Designing an antibody against an OmpR/PhoB-type domain

A proline near the start of a helix sat at the center of this site, on an OmpR/PhoB-type domain-containing protein from Mesorhizobium. The binder was an antibody Fv. All structures and outcomes here were computed predictions, untested by experiment.

Target: MTCPCCNQPVTAPMLADLIGDRSIGGLDAAVLSAVWRGKGMAVATERLFDAMYADDPDGGPSPTRMYKYLRRSVTRLEGLLDGTGWAVVAAGRRHSGYRLTMHRQEIDLAHNG

Starting binder: VH: QVQLVQSGAEVKKPGASVKVSCKAFGYTSTTSASHWVRQAPGQGLEWVGWIMPLIGRTKYAQKFQGRVTMTRDTSISTAYMELSRLRSDDTAVYYCARESVSLGTGALPVWGQGTMVTVSS VL: DIQMTQSPSSVSASVGDRVTIACRASQDISDALNWYQQRPGKAPQLLIYAASKLLSGVPSRFSGSGSGTDFTLTINSLQPEDFATYYCQQDYTYRFTFGGGTKLEIK

The predicted pose of the binder on its target:
């Protein structure tokens, strides 16, 4: 239950608090939740689409729109997660997906002389 | 400037399968989906399905579920559609077409020349 | 699936005329409506996407309008090359659907 990149615990109650505190919703919440379940490992774009449109009775929009909305959500999450220490970044071969990461190293670098 | 070139006309008997190819020439985005659309003689356009070439994800029209398979070979920029258990009302021109990332929609600006598939006893 | 209803199914007109073609969706599709031209024996060609956006290289006598459920393609000052069949198509959902077509014939 830890992020393999930073070894911090990644839990469902922690995600729920983050979503609520930052008012994250819709497709943005779906993307964040999917990478959260990946626990710092790359989550392929196909799985992100499954998560984004799991509850859509029409199964989602056209493929070009699916990619557009994924990029839009990742961009919005960059802002929505500012100051939290969490981020969603491109990952996998040829950036074929996204993963969760944590920004802890900046504080440690100031100490590491 | 993208061109799509399809395989040649096919004549099949009921119950057989057909596999149509669509080779792309010029620049194509790996996130640009390949579609198949058919047109029976004297009739309108009917969407069959699409494949996302990078990830291999497919979606098919409900009436073709279980009979159609779309694949691709990205090394030769080629998409394929195979339709099985053919019947006479599958006689149509089968077009491939591609979305364009630059349009930001599912519109289809690029089409192949069409492949006539005739199913007759 | 979203049903697309085109009207009329055919129209006769002369060079120089203005023609309008209607397309109605069975549900709200926002602006996710595209228009294609198909000449006899040829593949369809995209004219308009996102209801009203003219594809680069398409003559300005073509225009599209509408949103939601009701859409219109207008051709101002018909030219000889405009006699073809026109199709609307929605991309609001991944299950694309086309209208039945409107055949534009020379009078």
């Amino acid at each position: 239950m830890t992020c393999p990149c930073c070894n911090q615990p990644v839990t469902a109650p922690m995600l729920a608090d983050l979503i609520g505190d930052r008012s994250i919703g819709g497709l943005d919440a779906a993307v964040l939740s999917a990478v959260w379940r990946g626990k710092g490992m790359a989550v392929a774009t196909e799985r992100l689409f499954d998560a984004m449109y799991a509850d859509d009775p029409d199964g989602g929009p056209s493929p070009t729109r699916m990619y557009k909305y994924l990029r839009r959500s990742v961009t919005r999450l960059e802002g929505l997660l500012d100051g939290t220490g969490w981020a969603v970044v491109a990952a996998g071969r040829r950036h074929s997906g996204y993963r969760l990461t944590m920004h802890r190293q900046e504080i440690d670098l100031a100490h590491n002389g | 400037q993208v061109q799509l070139v399809q395989s040649g006309a096919e004549v099949k008997k009921p119950g057989a399968s057909v596999k149509v190819s669509c080779k792309a020439f010029g620049y194509t985005s790996t996130t640009s989906a390949s579609h198949w659309v058919r047109q029976a003689p004297g009739q309108g356009l009917e969407w069959v399905g699409w494949i996302m070439p990078l990830i291999g994800r497919t979606k098919y029209a409900q009436k073709f579920q279980g009979r159609v398979t779309m694949t691709r070979d990205t090394s030769i920029s080629t998409a394929y559609m195979e339709l099985s258990r053919l019947r006479s009302d599958d006689t149509a021109v089968y077009y491939c077409a591609r979305e364009s990332v630059s349009l930001g929609t599912g519109a289809l600006p690029v089409w192949g020349q069409g492949t006539m598939v005739t199913v007759s006893s | 699936d979203i049903q697309m209803t085109q009207s009329p199914s055919s129209v006769s007109a002369s060079v120089g005329d203005r023609v309008t073609i209607a397309c109605r969706a069975s549900q709200d599709i926002s602006d996710a409506l595209n228009w294609y031209q198909q000449r006899p024996g040829k593949a369809p060609q995209l004219l308009i996407y996102a209801a009203s956006k003219l594809l680069s290289g398409v003559p300005s006598r073509f225009s599209g309008s509408g949103s939601g459920t009701d859409f219109t393609l207008t051709i101002n000052s018909l030219q000889p090359e405009d006699f073809a069949t026109y199709y609307c198509q929605q991309d609001y959902t991944y299950r694309f659907t086309f209208g039945g077509g409107t055949k534009l014939e020379i009078k």

Binder residues are marked HC (heavy chain) or LC (light chain), and unmarked residues are the target's. Numbering runs sequentially along each chain rather than by an antibody scheme. Each design was built on the best so far, called the baseline.

HC T105L replaced a CDR-H3 threonine that lay against R65. With it applied, predicted binding was greatly reduced. Leucine only grazed the target, and backbone hydrogen bonds from HC G104 to K68 and HC G106 to S62 disappeared. Its bulk probably displaced the loop.

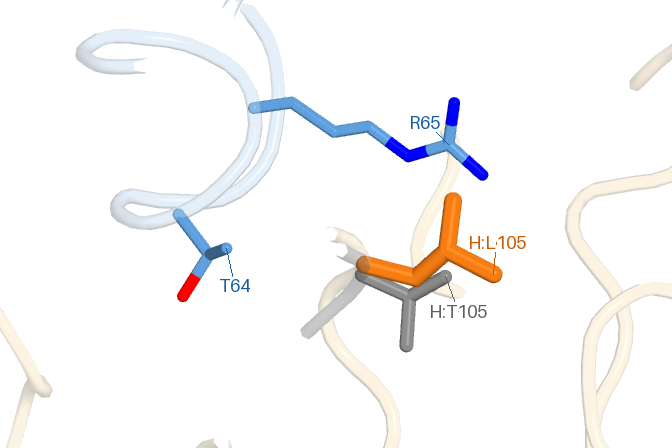
HC T105L beside T64 and R65, with the old side chain gray, the new one orange and target residues blue. In every panel, a dashed line is a polar contact in that particular model; the discussion ignores those that don't recur across predictions.

HC G106A added a methyl group where the backbone bonded to S62. This variant was predicted to bind far worse. It could not be placed reliably, so its contacts were unknown. The loop may have needed glycine's small size or backbone freedom.

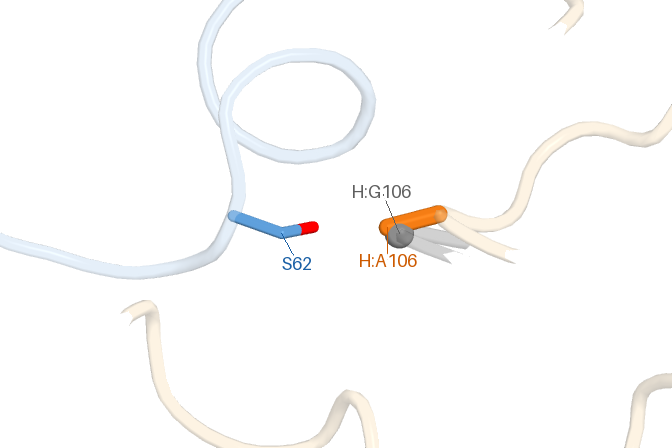
HC G106A beside S62.

HC I55L reshaped a CDR-H2 side chain resting on E46. The change likely made a tighter binder, and it became the baseline. Leucine reached F49, while HC R57 gained a salt bridge to E46. Branching farther from the backbone perhaps fitted the aromatic ring better.

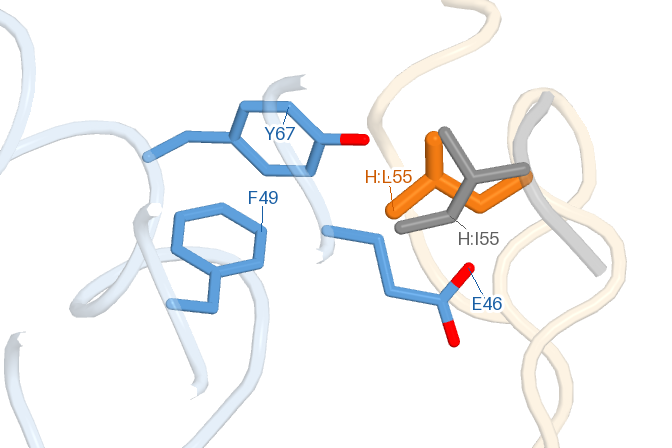
HC I55L with E46, F49 and Y67.

LC Y94A trimmed a CDR-L3 tyrosine that touched G59 and bonded backbone to backbone with G60. Predicted affinity rose, and the change was kept. The G60 bond survived, HC M52 reached M66, and HC K59 bonded to the D58 backbone. Removing the ring may have let the surfaces settle together.

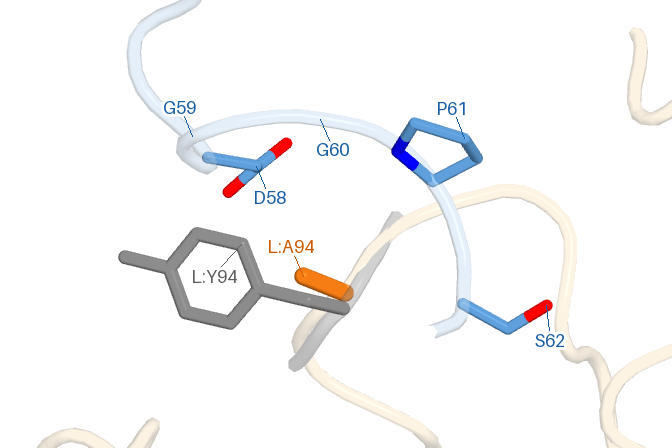
LC Y94A along target residues D58 to S62.

HC R57Y removed a CDR-H2 arginine salt-bridged to D50. The variant was expected to bind less tightly than the baseline. Tyrosine touched E46 and F49 and hydrogen-bonded to D50, but some CDR-H3 contacts were lost. A neutral ring apparently could not replace positive charge beside these acids.

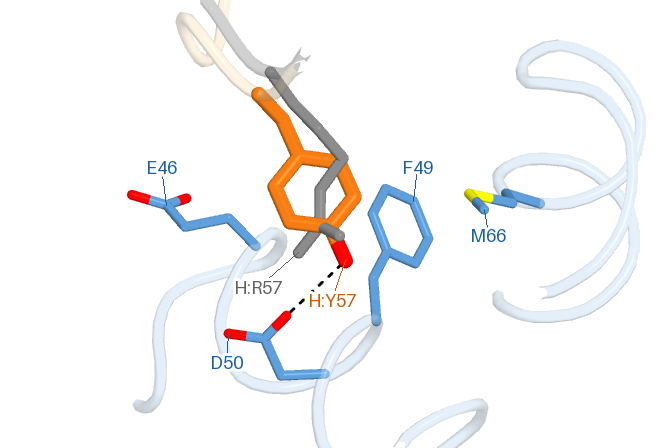
HC R57Y with E46, F49, D50 and M66.

The next design combined HC M52W, HC L55Y, HC G104Q and LC A94N. HC M52 had nestled among F49, P63, M66 and Y67, and HC L55 against E46 and F49; the other two made backbone bonds to K68 and G60. Taken together, the changes weakened predicted binding. Tryptophan kept methionine's partners, glutamine bonded to R71 and asparagine to the target loop, but tyrosine lost F49 and HC G106 lost S62. Crowding was plausible, though no single change could be blamed.

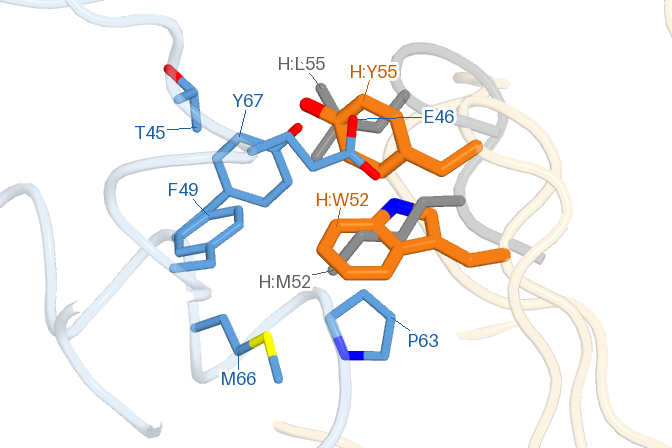
HC M52W and HC L55Y with E46, F49, P63, M66 and Y67.

LC F96Y added a hydroxyl to a CDR-L3 ring touching S62. With it applied, predicted binding was maintained, and the baseline stood. Tyrosine made the same contact, its hydroxyl apparently adding nothing.

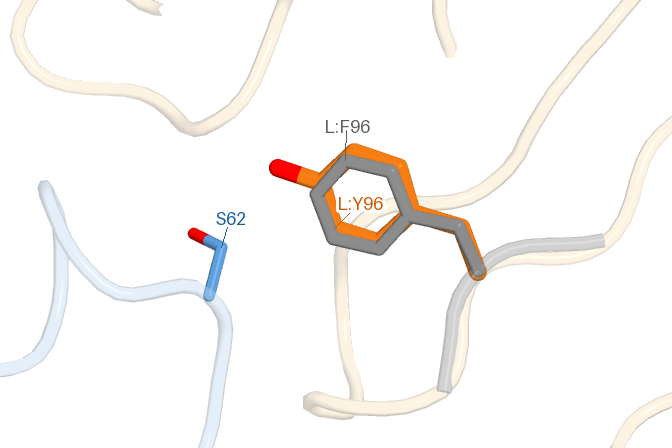
LC F96Y beside S62.

HC E99S shortened a CDR-H3 glutamate that touched P63 and bonded to the side chain and backbone of T64. The variant was modelled to bind about as well, and was not kept. Serine still bonded to T64, suggesting that the charge was dispensable.

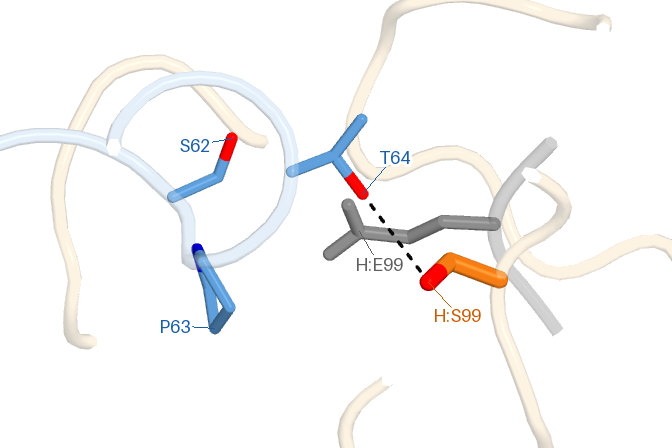
HC E99S with S62, P63 and T64.

HC T105N revisited the threonine against R65. It likely made the binder neither tighter nor looser, so threonine stayed. Like leucine, asparagine made little contact and cost HC G106 its S62 bond, so those losses alone could not explain leucine's result. Asparagine, however, was polar and spared the K68 bond, which may have mattered.

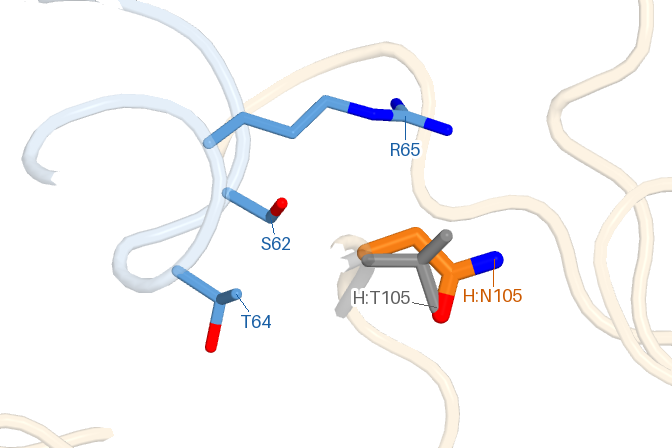
HC T105N with S62, T64 and R65.

HC L55R came with LC D91G, LC Y92T and LC T93H. The leucine had touched E46 and F49, the aspartate had paired with R65, the tyrosine had brushed P61, and the threonine had rested on D58. Computed affinity sank far below the baseline. Despite new backbone bonds to E46 and S62, the R65 salt bridge and K68 bond were gone, and the new arginine sat near R47. Lost attraction and added repulsion may both have contributed.

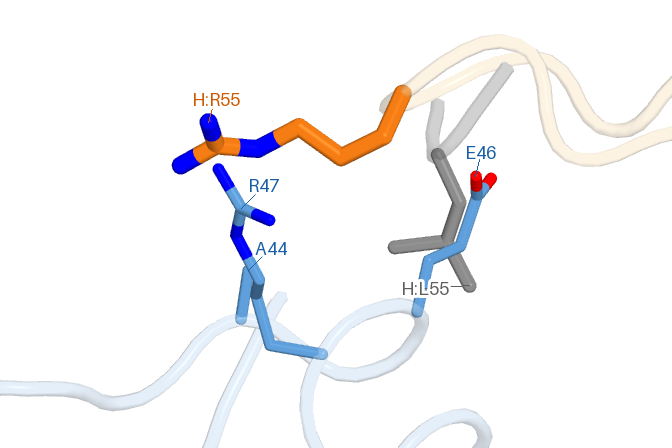
HC L55R with A44, E46 and R47, the old binder overlaid on the new pose.

Another design joined HC S100T, HC V101P, LC Q27R and LC T93G. Both HC residues had only skimmed T64, LC Q27 had no consistent partner, and LC T93 lay on D58. The variant was expected to bind more tightly, and all four changes entered the baseline. LC R27 in CDR-L1 formed a salt bridge with D58, LC D31 paired with R65, and LC A94 gained a backbone bond to D58. The other changed residues made little contact. Better charge pairing was a plausible cause, though proline and glycine might also have shaped their loops.

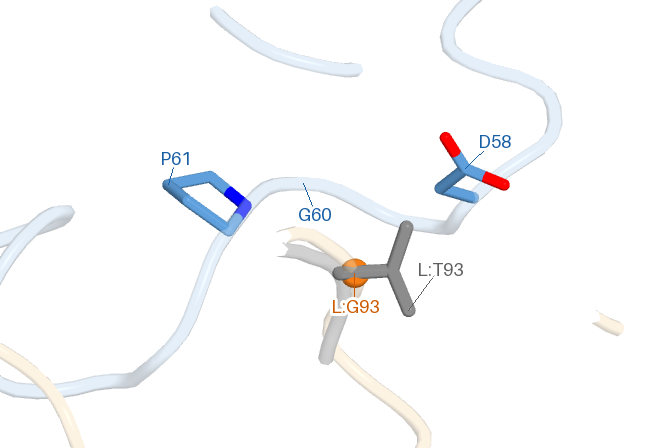
LC T93G with D58, G60 and P61.

HC L54G removed a CDR-H2 side chain touching H95. Taken alone, it left predicted binding about level and was not adopted. New backbone bonds to E46 perhaps offset lost packing on H95, F49 and M66.

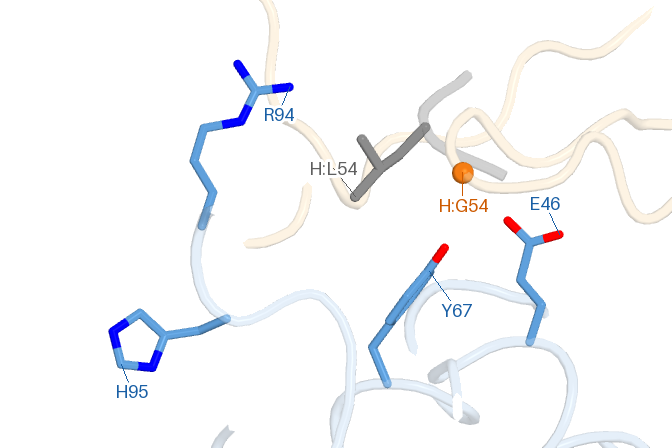
HC L54G with E46, Y67, R94 and H95.

HC T31V, HC G104S, LC D91S and LC Y92R came together. HC T31 in CDR-H1 had touched Y67 and H95, HC G104 and LC D91 had held K68 and R65, and LC Y92 had skirted the target loop. With these applied, predicted binding was reduced. Valine kept threonine's contacts and arginine stayed peripheral, but the HC S104 backbone switched to R65, and LC S91 could not form the salt bridge. Either disruption could have been costly.

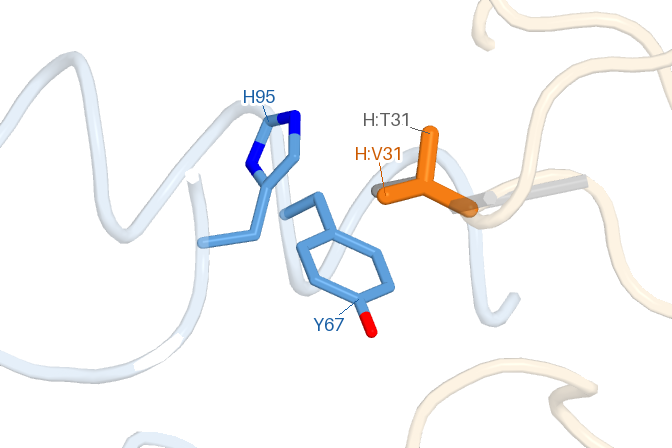
HC T31V with Y67 and H95.

HC T31W enlarged that same threonine beside Y67 and H95. The variant was predicted to bind about as well, leaving the baseline unchanged. Tryptophan kept Y67 but lost H95, suggesting a tolerant position.

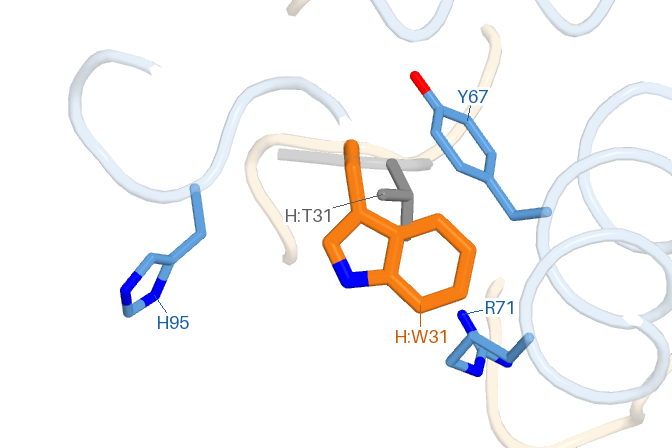
HC T31W with Y67, R71 and H95.

HC G104E put an acid where glycine's backbone bonded to K68. It likely made a looser binder. Glutamate formed a salt bridge with K68, but the backbone bond vanished, as did that from HC T105 to T64. The charge pair apparently did not repay the disturbance to the loop.

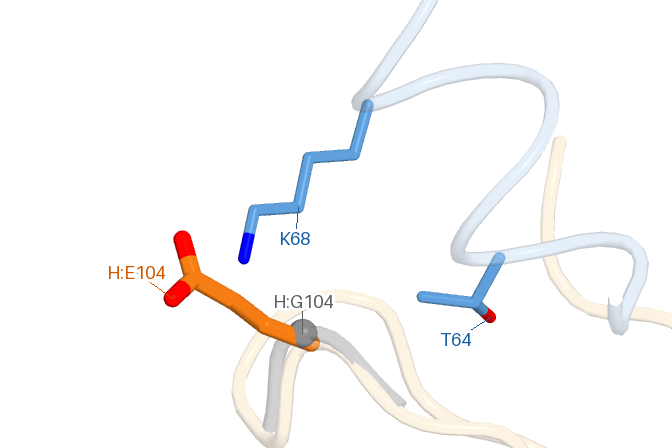
HC G104E with T64 and K68.

HC T100G accompanied three reversions, LC R27Q, LC G93T and LC A94Y. The threonine and glycine had made only glancing contact, the arginine had paired with D58, and the alanine had bonded to the D58 and G60 backbones. Predicted affinity fell below the baseline. The restored threonine and tyrosine leaned on D58, but its salt bridge and backbone bond were lost, probably a poor exchange.

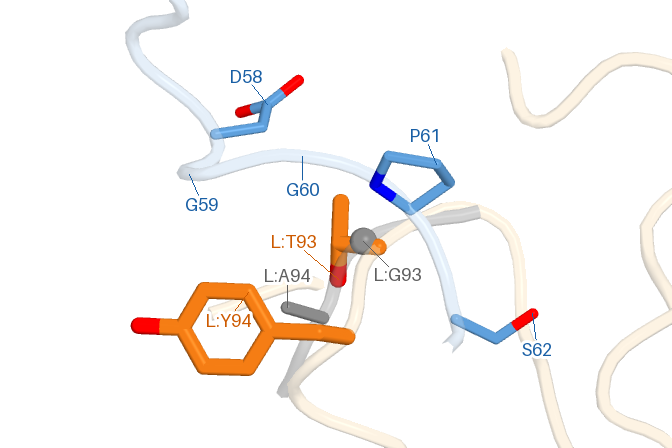
LC A94Y and LC G93T along target residues D58 to S62.

HC L54I, HC E99D, LC D91E and LC A94G altered residues that contacted, respectively, H95, P63 and T64, R65, and D58 through G60. The variant was expected to bind less tightly. Glutamate kept the R65 bridge and aspartate a T64 bond, but isoleucine lost H95, glycine lost D58 and G59, and HC G106 lost S62. Several small losses may have added up.

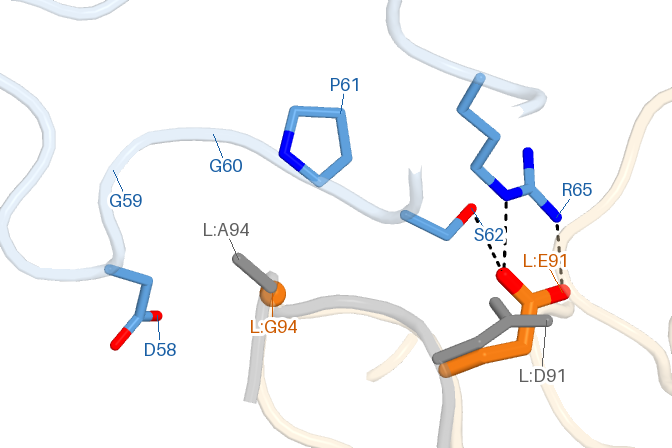
LC A94G and LC D91E with D58, G60, S62 and R65.

The best design carried HC I55L, HC S100T, HC V101P, LC Q27R, LC T93G and LC Y94A. It was predicted to bind far better than the start, with a confidently modelled interface.

Final binder: VH: QVQLVQSGAEVKKPGASVKVSCKAFGYTSTTSASHWVRQAPGQGLEWVGWIMPLLGRTKYAQKFQGRVTMTRDTSISTAYMELSRLRSDDTAVYYCARETPSLGTGALPVWGQGTMVTVSS VL: DIQMTQSPSSVSASVGDRVTIACRASRDISDALNWYQQRPGKAPQLLIYAASKLLSGVPSRFSGSGSGTDFTLTINSLQPEDFATYYCQQDYGARFTFGGGTKLEIK

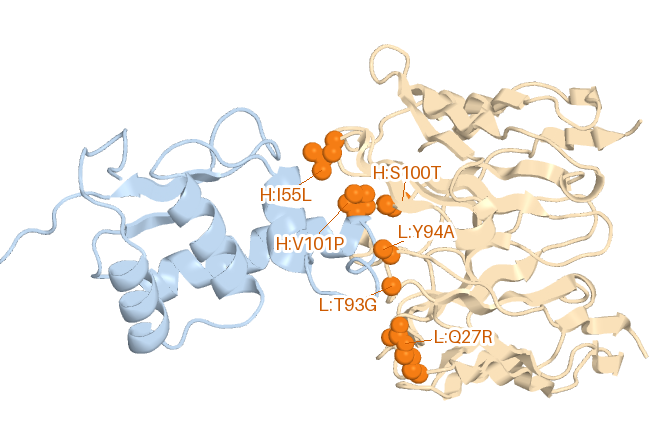
The final complex, with the target pale blue, the binder pale orange and side chains differing from the start as orange spheres.

Overall, the predictions favored a hydrophobic cover for P63, F49, M66 and Y67, built from HC A33, HC W50, HC M52 and a leucine at HC 55. Around it they favored complementary charges: HC R57 for D50, LC R27 for D58, and LC D31 and LC D91 for R65, though only HC R57 was tested alone. Small residues suited the positions that bonded through their backbones, with glycine at HC 104 and HC 106 and alanine at LC 94. Polar side chains served at HC 99 and HC 105, while HC 31, HC 54 and LC 96 allowed some variation. The predictions argued against adding bulk at HC 104 through HC 106, giving up the salt bridges and, less certainly, placing positive charge near R47.